Minibinder changes at a helical face of ClpS

The binder covered a mostly helical face of the ATP-dependent Clp protease adaptor ClpS from a Bacteroidota bacterium. This surface had an exposed hydrophobic patch, with acidic side chains along one edge and a lysine-bearing turn and strand along another. Every structure here was computed, and every shift in binding was a prediction with no measurement behind it.

Target sequence: MNEESGKKELSRQEKGNDDRGWSLILHNDDHHTFDFVIGSLMEVLDHSAEQAEQCAFIAHTKGKCLVKKGHRDALLHQQGELARKGLVVSMKS

Starting binder, 73 residues: MSEEEKIEKRAERILKFLIKNPDKWKEMEDGGELTKKRREGAEEFIEKLGKVKEGDEYSEVLKLIIKILKSYQ

At the start, the binder's first helix faced target D35, E50, E53 and Q54, and the loop after it lay across target I58, K62 and K64. Hydrophobic side chains from all three binder helices gathered around target F57.

The first variant changed I to A at position 14 and Y to W at position 72, and was predicted to weaken binding greatly. Binder I14, in the first helix, had rested against target E53 and F57, while Y72, in the tail, had touched target F34 and H60. Alanine removes hydrophobic surface and tryptophan needs more room, so either could have been responsible. The variant could not be placed reliably on the target, leaving its contacts unknown.

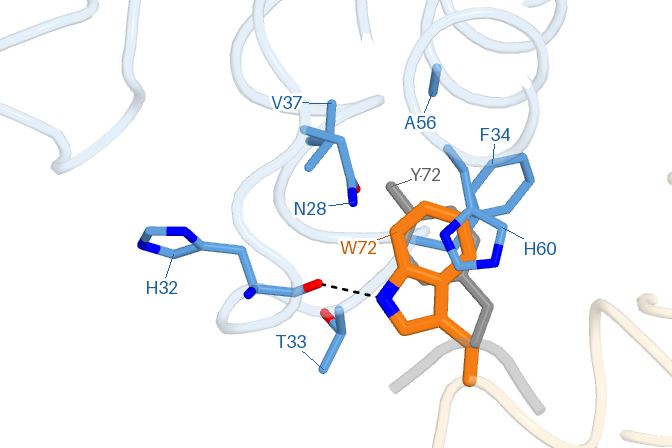
Y to W at binder position 72 near target F34, V37 and H60, with the old side chain gray, the new one orange and target residues blue. The close-ups each come from a single predicted structure, whose polar contacts are dashed; some don't hold up in repeat predictions, and the text doesn't count them.

Changing K to I at position 24 and Y to S at position 72 was predicted to be beneficial, and both changes were carried forward. In the binder's loop, I24 kept the contact with target I58, a natural hydrophobic partner, but lacked the lysine's hydrogen bond to the backbone of target L66. S72 still touched target F34 but no longer H60. A smaller residue may have let the tail settle more easily, although neither change was tested alone.

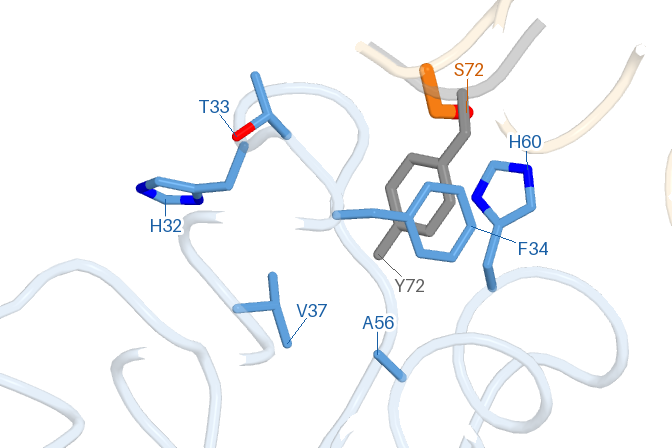
Y to S at binder position 72, beside target F34, V37 and H60.

With L to Y at position 18 and I to V at position 68, the predicted effect was negative. Binder L18, in the first helix, had only grazed target F57, whereas tyrosine lay against both F57 and I58. In the third helix, V68 stayed on target F34 and F57 but exchanged T61 for H60. The tyrosine's wider reach did not make the pair an improvement, and both changes were dropped.

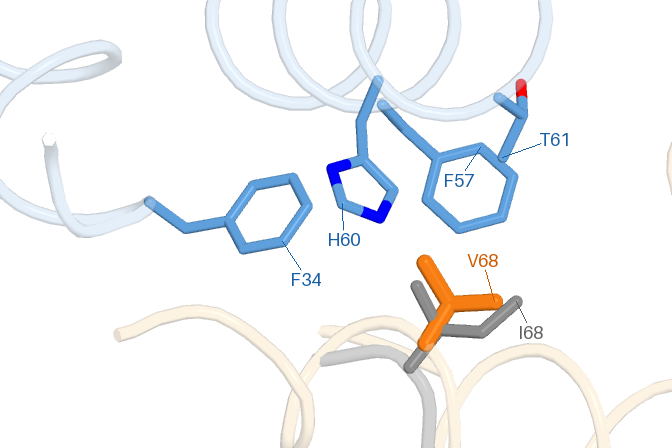
I to V at binder position 68, among target F34, F57, H60 and T61.

A change of I to M at position 68 was predicted to be neutral. Methionine kept the contacts with target F57 and T61 and lost the one with F34. One hydrophobic side chain apparently stood in for the other, and isoleucine stayed.

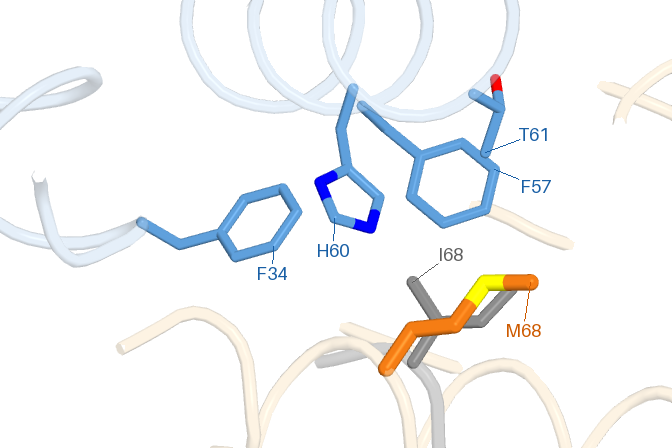
I to M at binder position 68, with target F34, F57, H60 and T61.

The variant with R to N at position 38 was computed to bind about as well as the best design so far. Binder R38, in the second helix, had formed a salt bridge with target D30, while the shorter, uncharged asparagine made no lasting contact. The bridge seemed to add little in this design, as is common for charge pairs exposed to water. The change was not kept.

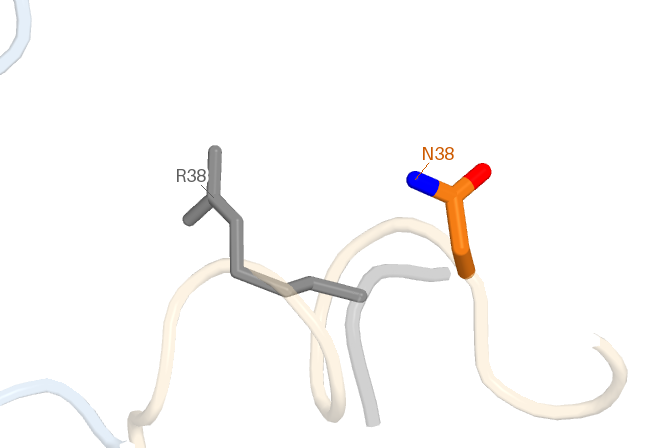
R to N at binder position 38, with the old binder laid onto the new pose and no target residue close enough to draw.

Next came W to F at position 25 and G to S at position 31, which together were predicted to strengthen binding. Binder W25 had touched target F57, T61 and K62. Phenylalanine gave up F57, stayed against the other two and hydrogen-bonded through its backbone to K62. S31 reached target K64, where glycine had made no steady contact. The smaller ring or the less flexible serine may have seated the loop better, and the pair entered the best design so far.

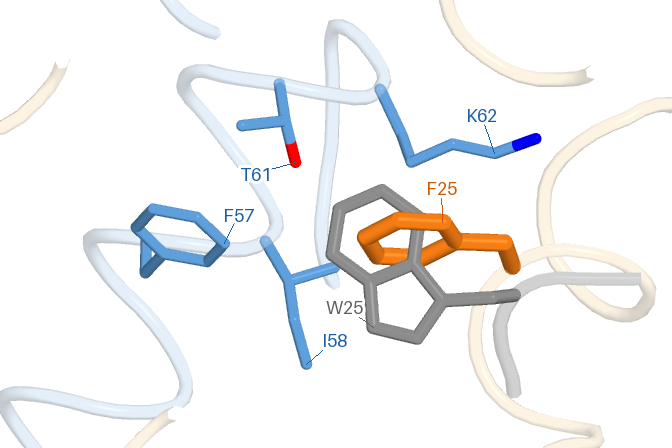
W to F at binder position 25, near target F57, I58, T61 and K62.

Changing F to L at position 17 gave a much poorer predicted binder. Binder F17, in the first helix, had lain against target Q54. Leucine also touched Q54 and reached E50, while binder R13 lost its packing against E50. These modest shifts did not explain so large a loss, though a flat ring may cover the glutamine better than a branched side chain. Phenylalanine was retained.

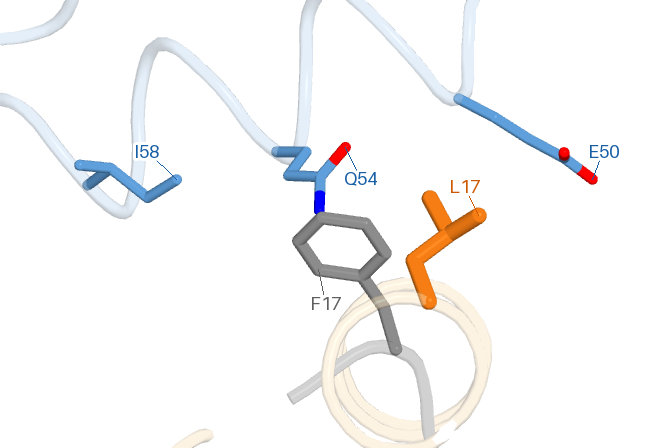
F to L at binder position 17, facing target E50, Q54 and I58.

The combination of R to H at position 10 and E to S at position 33 was computed to be strongly unfavorable. Binder R10 had formed salt bridges with target D35 and E53 and leaned on I38. Histidine, shorter and mostly uncharged, touched only E53, with a hydrogen bond. In the binder's loop, E33 had rested on target H27, whereas serine merely brushed N28 and G63. Losing the charge pairing was a plausible cause, but the loop change could have contributed. Neither was kept.

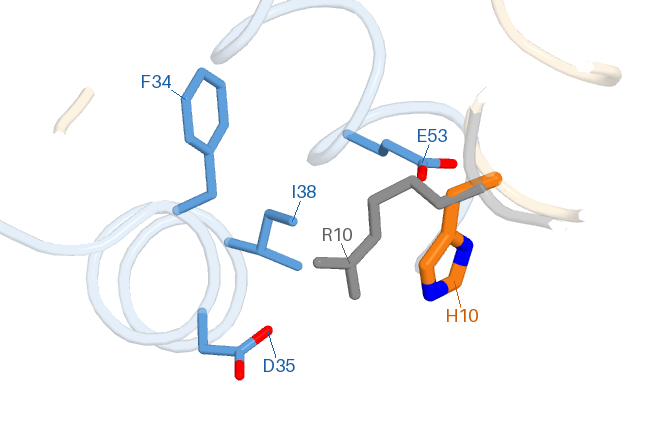
R to H at binder position 10, near target D35, I38 and E53.

Another variant paired F to L at position 17 with L to W at position 34, and was predicted to be highly deleterious. Binder L17 again touched target Q54. Binder L34 had sat against target K62, but the bulkier tryptophan only skimmed T61 and G63. Since leucine at 17 had already produced a large predicted loss alone, this discarded pair said little about position 34.

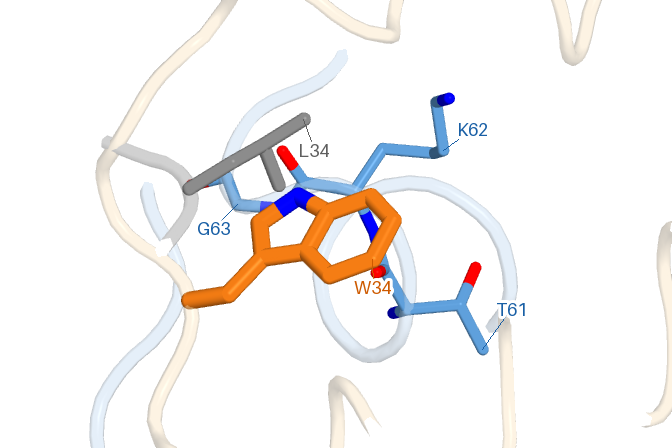
L to W at binder position 34 near target T61, K62 and G63, with the old binder laid onto the new pose.

For F to L at position 45, predicted binding was essentially unchanged. Both side chains reached target F57 from the binder's second helix, suggesting that this contact needed hydrophobic bulk more than a ring. Elsewhere, binder R38 gained contacts with target N28 and H60 while binder L18 lost F57. The change was not adopted.

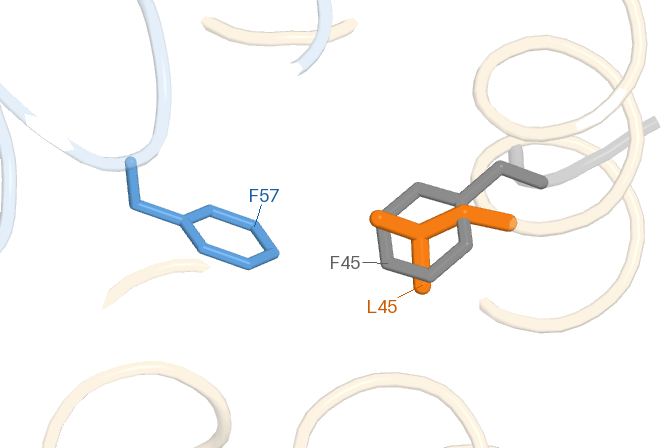
F to L at binder position 45, next to target F57.

Changing I to F at position 68 was predicted to weaken binding. In the best design so far, binder I68 touched target F34, F57, H60 and T61, and phenylalanine kept all but F34. Methionine had lost F34 without a penalty, so a more likely explanation was that the rigid ring fitted this space poorly. Isoleucine remained.

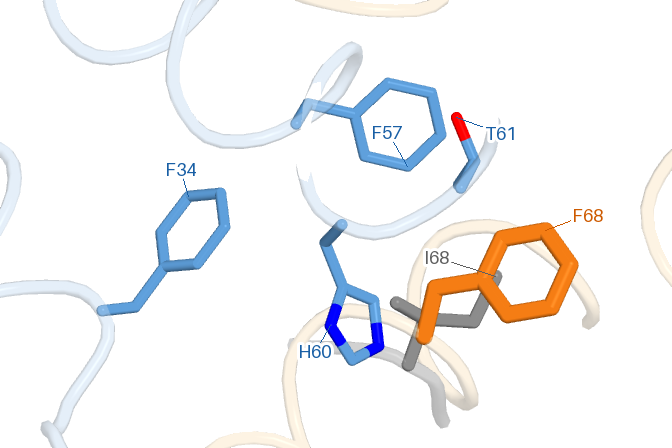
I to F at binder position 68, among target F34, F57, H60 and T61.

With R to L at position 10 and Q to K at position 73, the predicted effect was strongly negative. Binder L10 touched target E53 but could not form the arginine's salt bridges with D35 and E53, and it lost I38. At the binder's end, both glutamine and lysine made only glancing contact with target T33. This pointed toward position 10, in agreement with the histidine variant, although neither variant isolated it. Both changes were set aside.

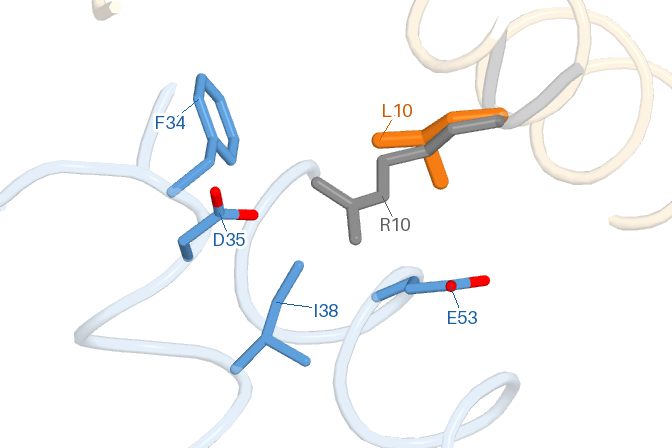
R to L at binder position 10, near target D35, I38 and E53.

The change of I to M at position 68 was tried again, now with F25 and S31 in the binder, and was computed to be favorable. Methionine lay against target F57 and H60, giving up F34 and T61, while binder A42 came into contact with T61. Its flexible, unbranched chain may have let the helices settle differently around the altered loop, but the contacts did not clearly explain why a previously neutral change now helped. M68 became part of the best design so far.

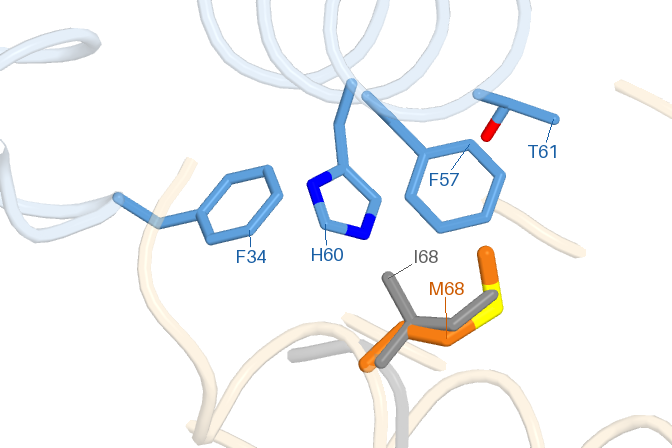
I to M at binder position 68, beside target F34, F57, H60 and T61.

Changing L to A at position 15 and E to K at position 54 produced a far poorer predicted binder. Neither binder position, one in the first helix and one in a loop, made steady contact with the target before or after. Yet binder S72 lost its contacts with target D30 and H60, and binder Q73 lost its backbone hydrogen bond with target H32. Weaker internal packing or the reversed charge may have disturbed the binder indirectly. The pair was dropped.

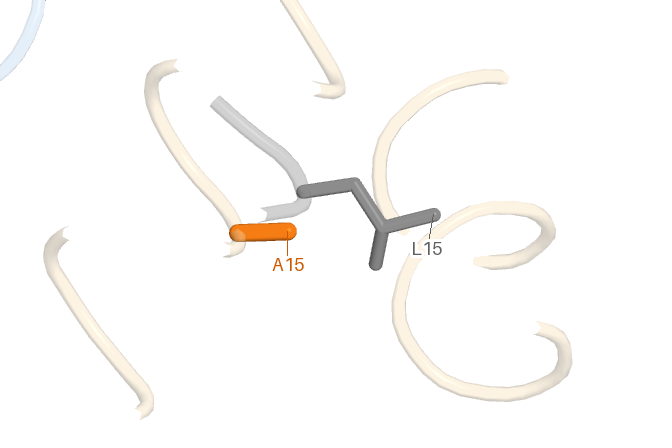
L to A at binder position 15, with no target residue close enough to draw.

A variant with T to V at position 35 and K to E at position 63 was predicted to weaken binding sharply. These binder positions, in the long loop and the third helix, had no steady target contact in either form. The binder nevertheless shifted on the target: its L34 left target K62 and G63, and its R38 lost the salt bridge with target D30. This variant could not separate the two changes, and neither was carried forward.

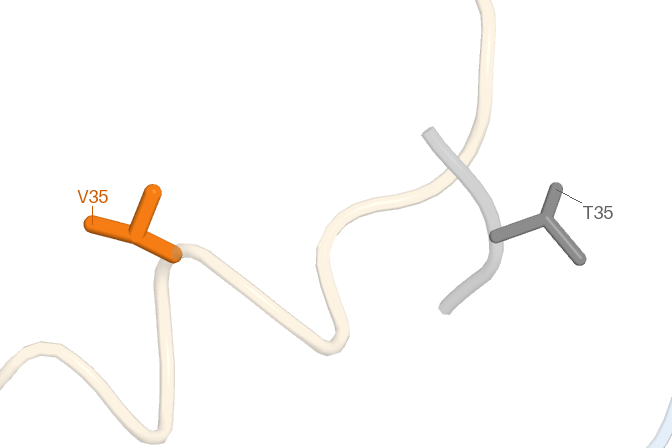
T to V at binder position 35, with the old binder laid onto the new pose and no target residue near enough to show.

Changing E to R at position 8 was predicted to be neutral. Neither side chain engaged the target from this spot in the binder's first helix, and the only contact lost was between binder A42 and target T61. The added positive charge apparently had no partner, and glutamate stayed.

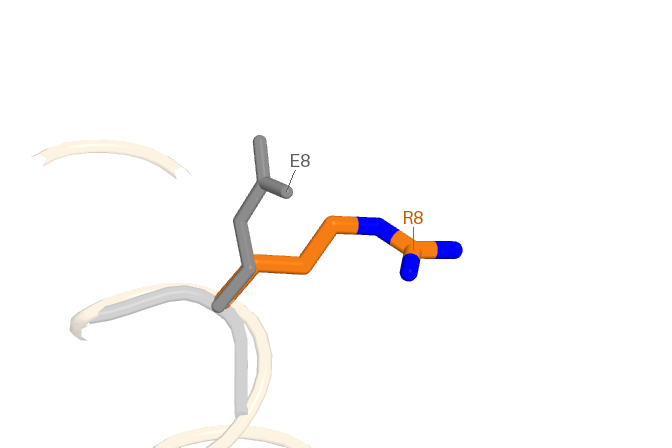
E to R at binder position 8, with no target residue within drawing range.

On its own, T to V at position 35 was computed to be strongly unfavorable and was not kept. Neither residue held a contact with the target, but the binder shifted again, losing its L34 contact with target G63, its R38 bridge to target D30 and its R10 contact with target I38. This change was therefore enough for a large predicted loss without the one at 63. Valine resembles threonine in shape but lacks the hydroxyl, which may have organized the loop just before the second helix.

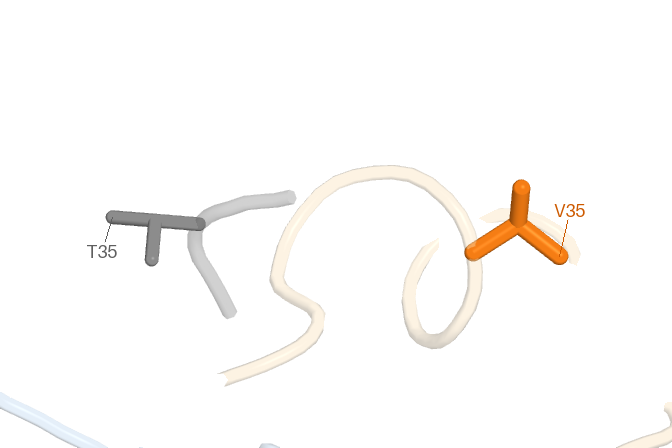
T to V as the sole change at binder position 35, with the old binder laid onto the new pose and no target residue close enough to draw.

The best design overall carried I24, F25, S31, M68 and S72. It was a far better predicted binder than the starting design, and its interface was modelled with confidence.

Final binder: MSEEEKIEKRAERILKFLIKNPDIFKEMEDSGELTKKRREGAEEFIEKLGKVKEGDEYSEVLKLIIKMLKSSQ

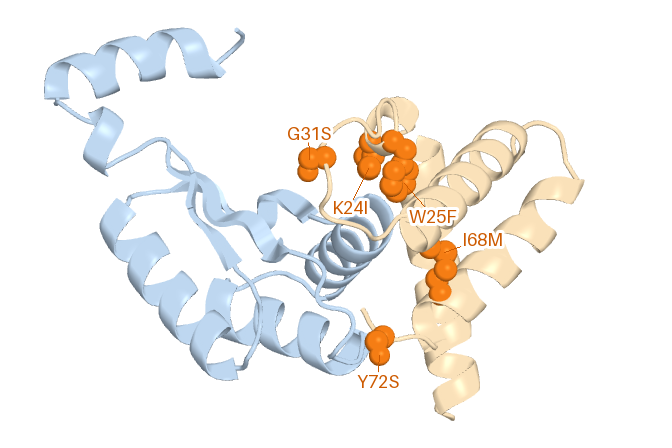
The whole final complex, with the target pale blue, the binder pale orange and side chains that differ from the start as orange spheres.

The predictions favored hydrophobic cover over target F57, supplied by binder I14, L18, F45, I65 and M68, with binder L69 on target F34. Leucine served as well as phenylalanine at 45, while at 68 methionine ultimately did better than isoleucine and phenylalanine did worse. Along the acidic edge, the best design kept binder R10 between target D35 and E53, R13 beside E53, and the ring of F17 over target Q54.

Around target I58, T61 and K62, the favored loop presented hydrophobic I24, F25, M28 and L34, with binder D30 pairing with target K64. In the tail, a small S72 and the neighboring Q73 made backbone hydrogen bonds to target H60. The loop and tail changes were made in pairs, so their individual worth remained uncertain. The predictions argued most clearly against leucine at binder position 17 and valine at 35, and probably against removing arginine at 10. They also favored caution with residues outside the interface, which may hold the contacting side chains in place.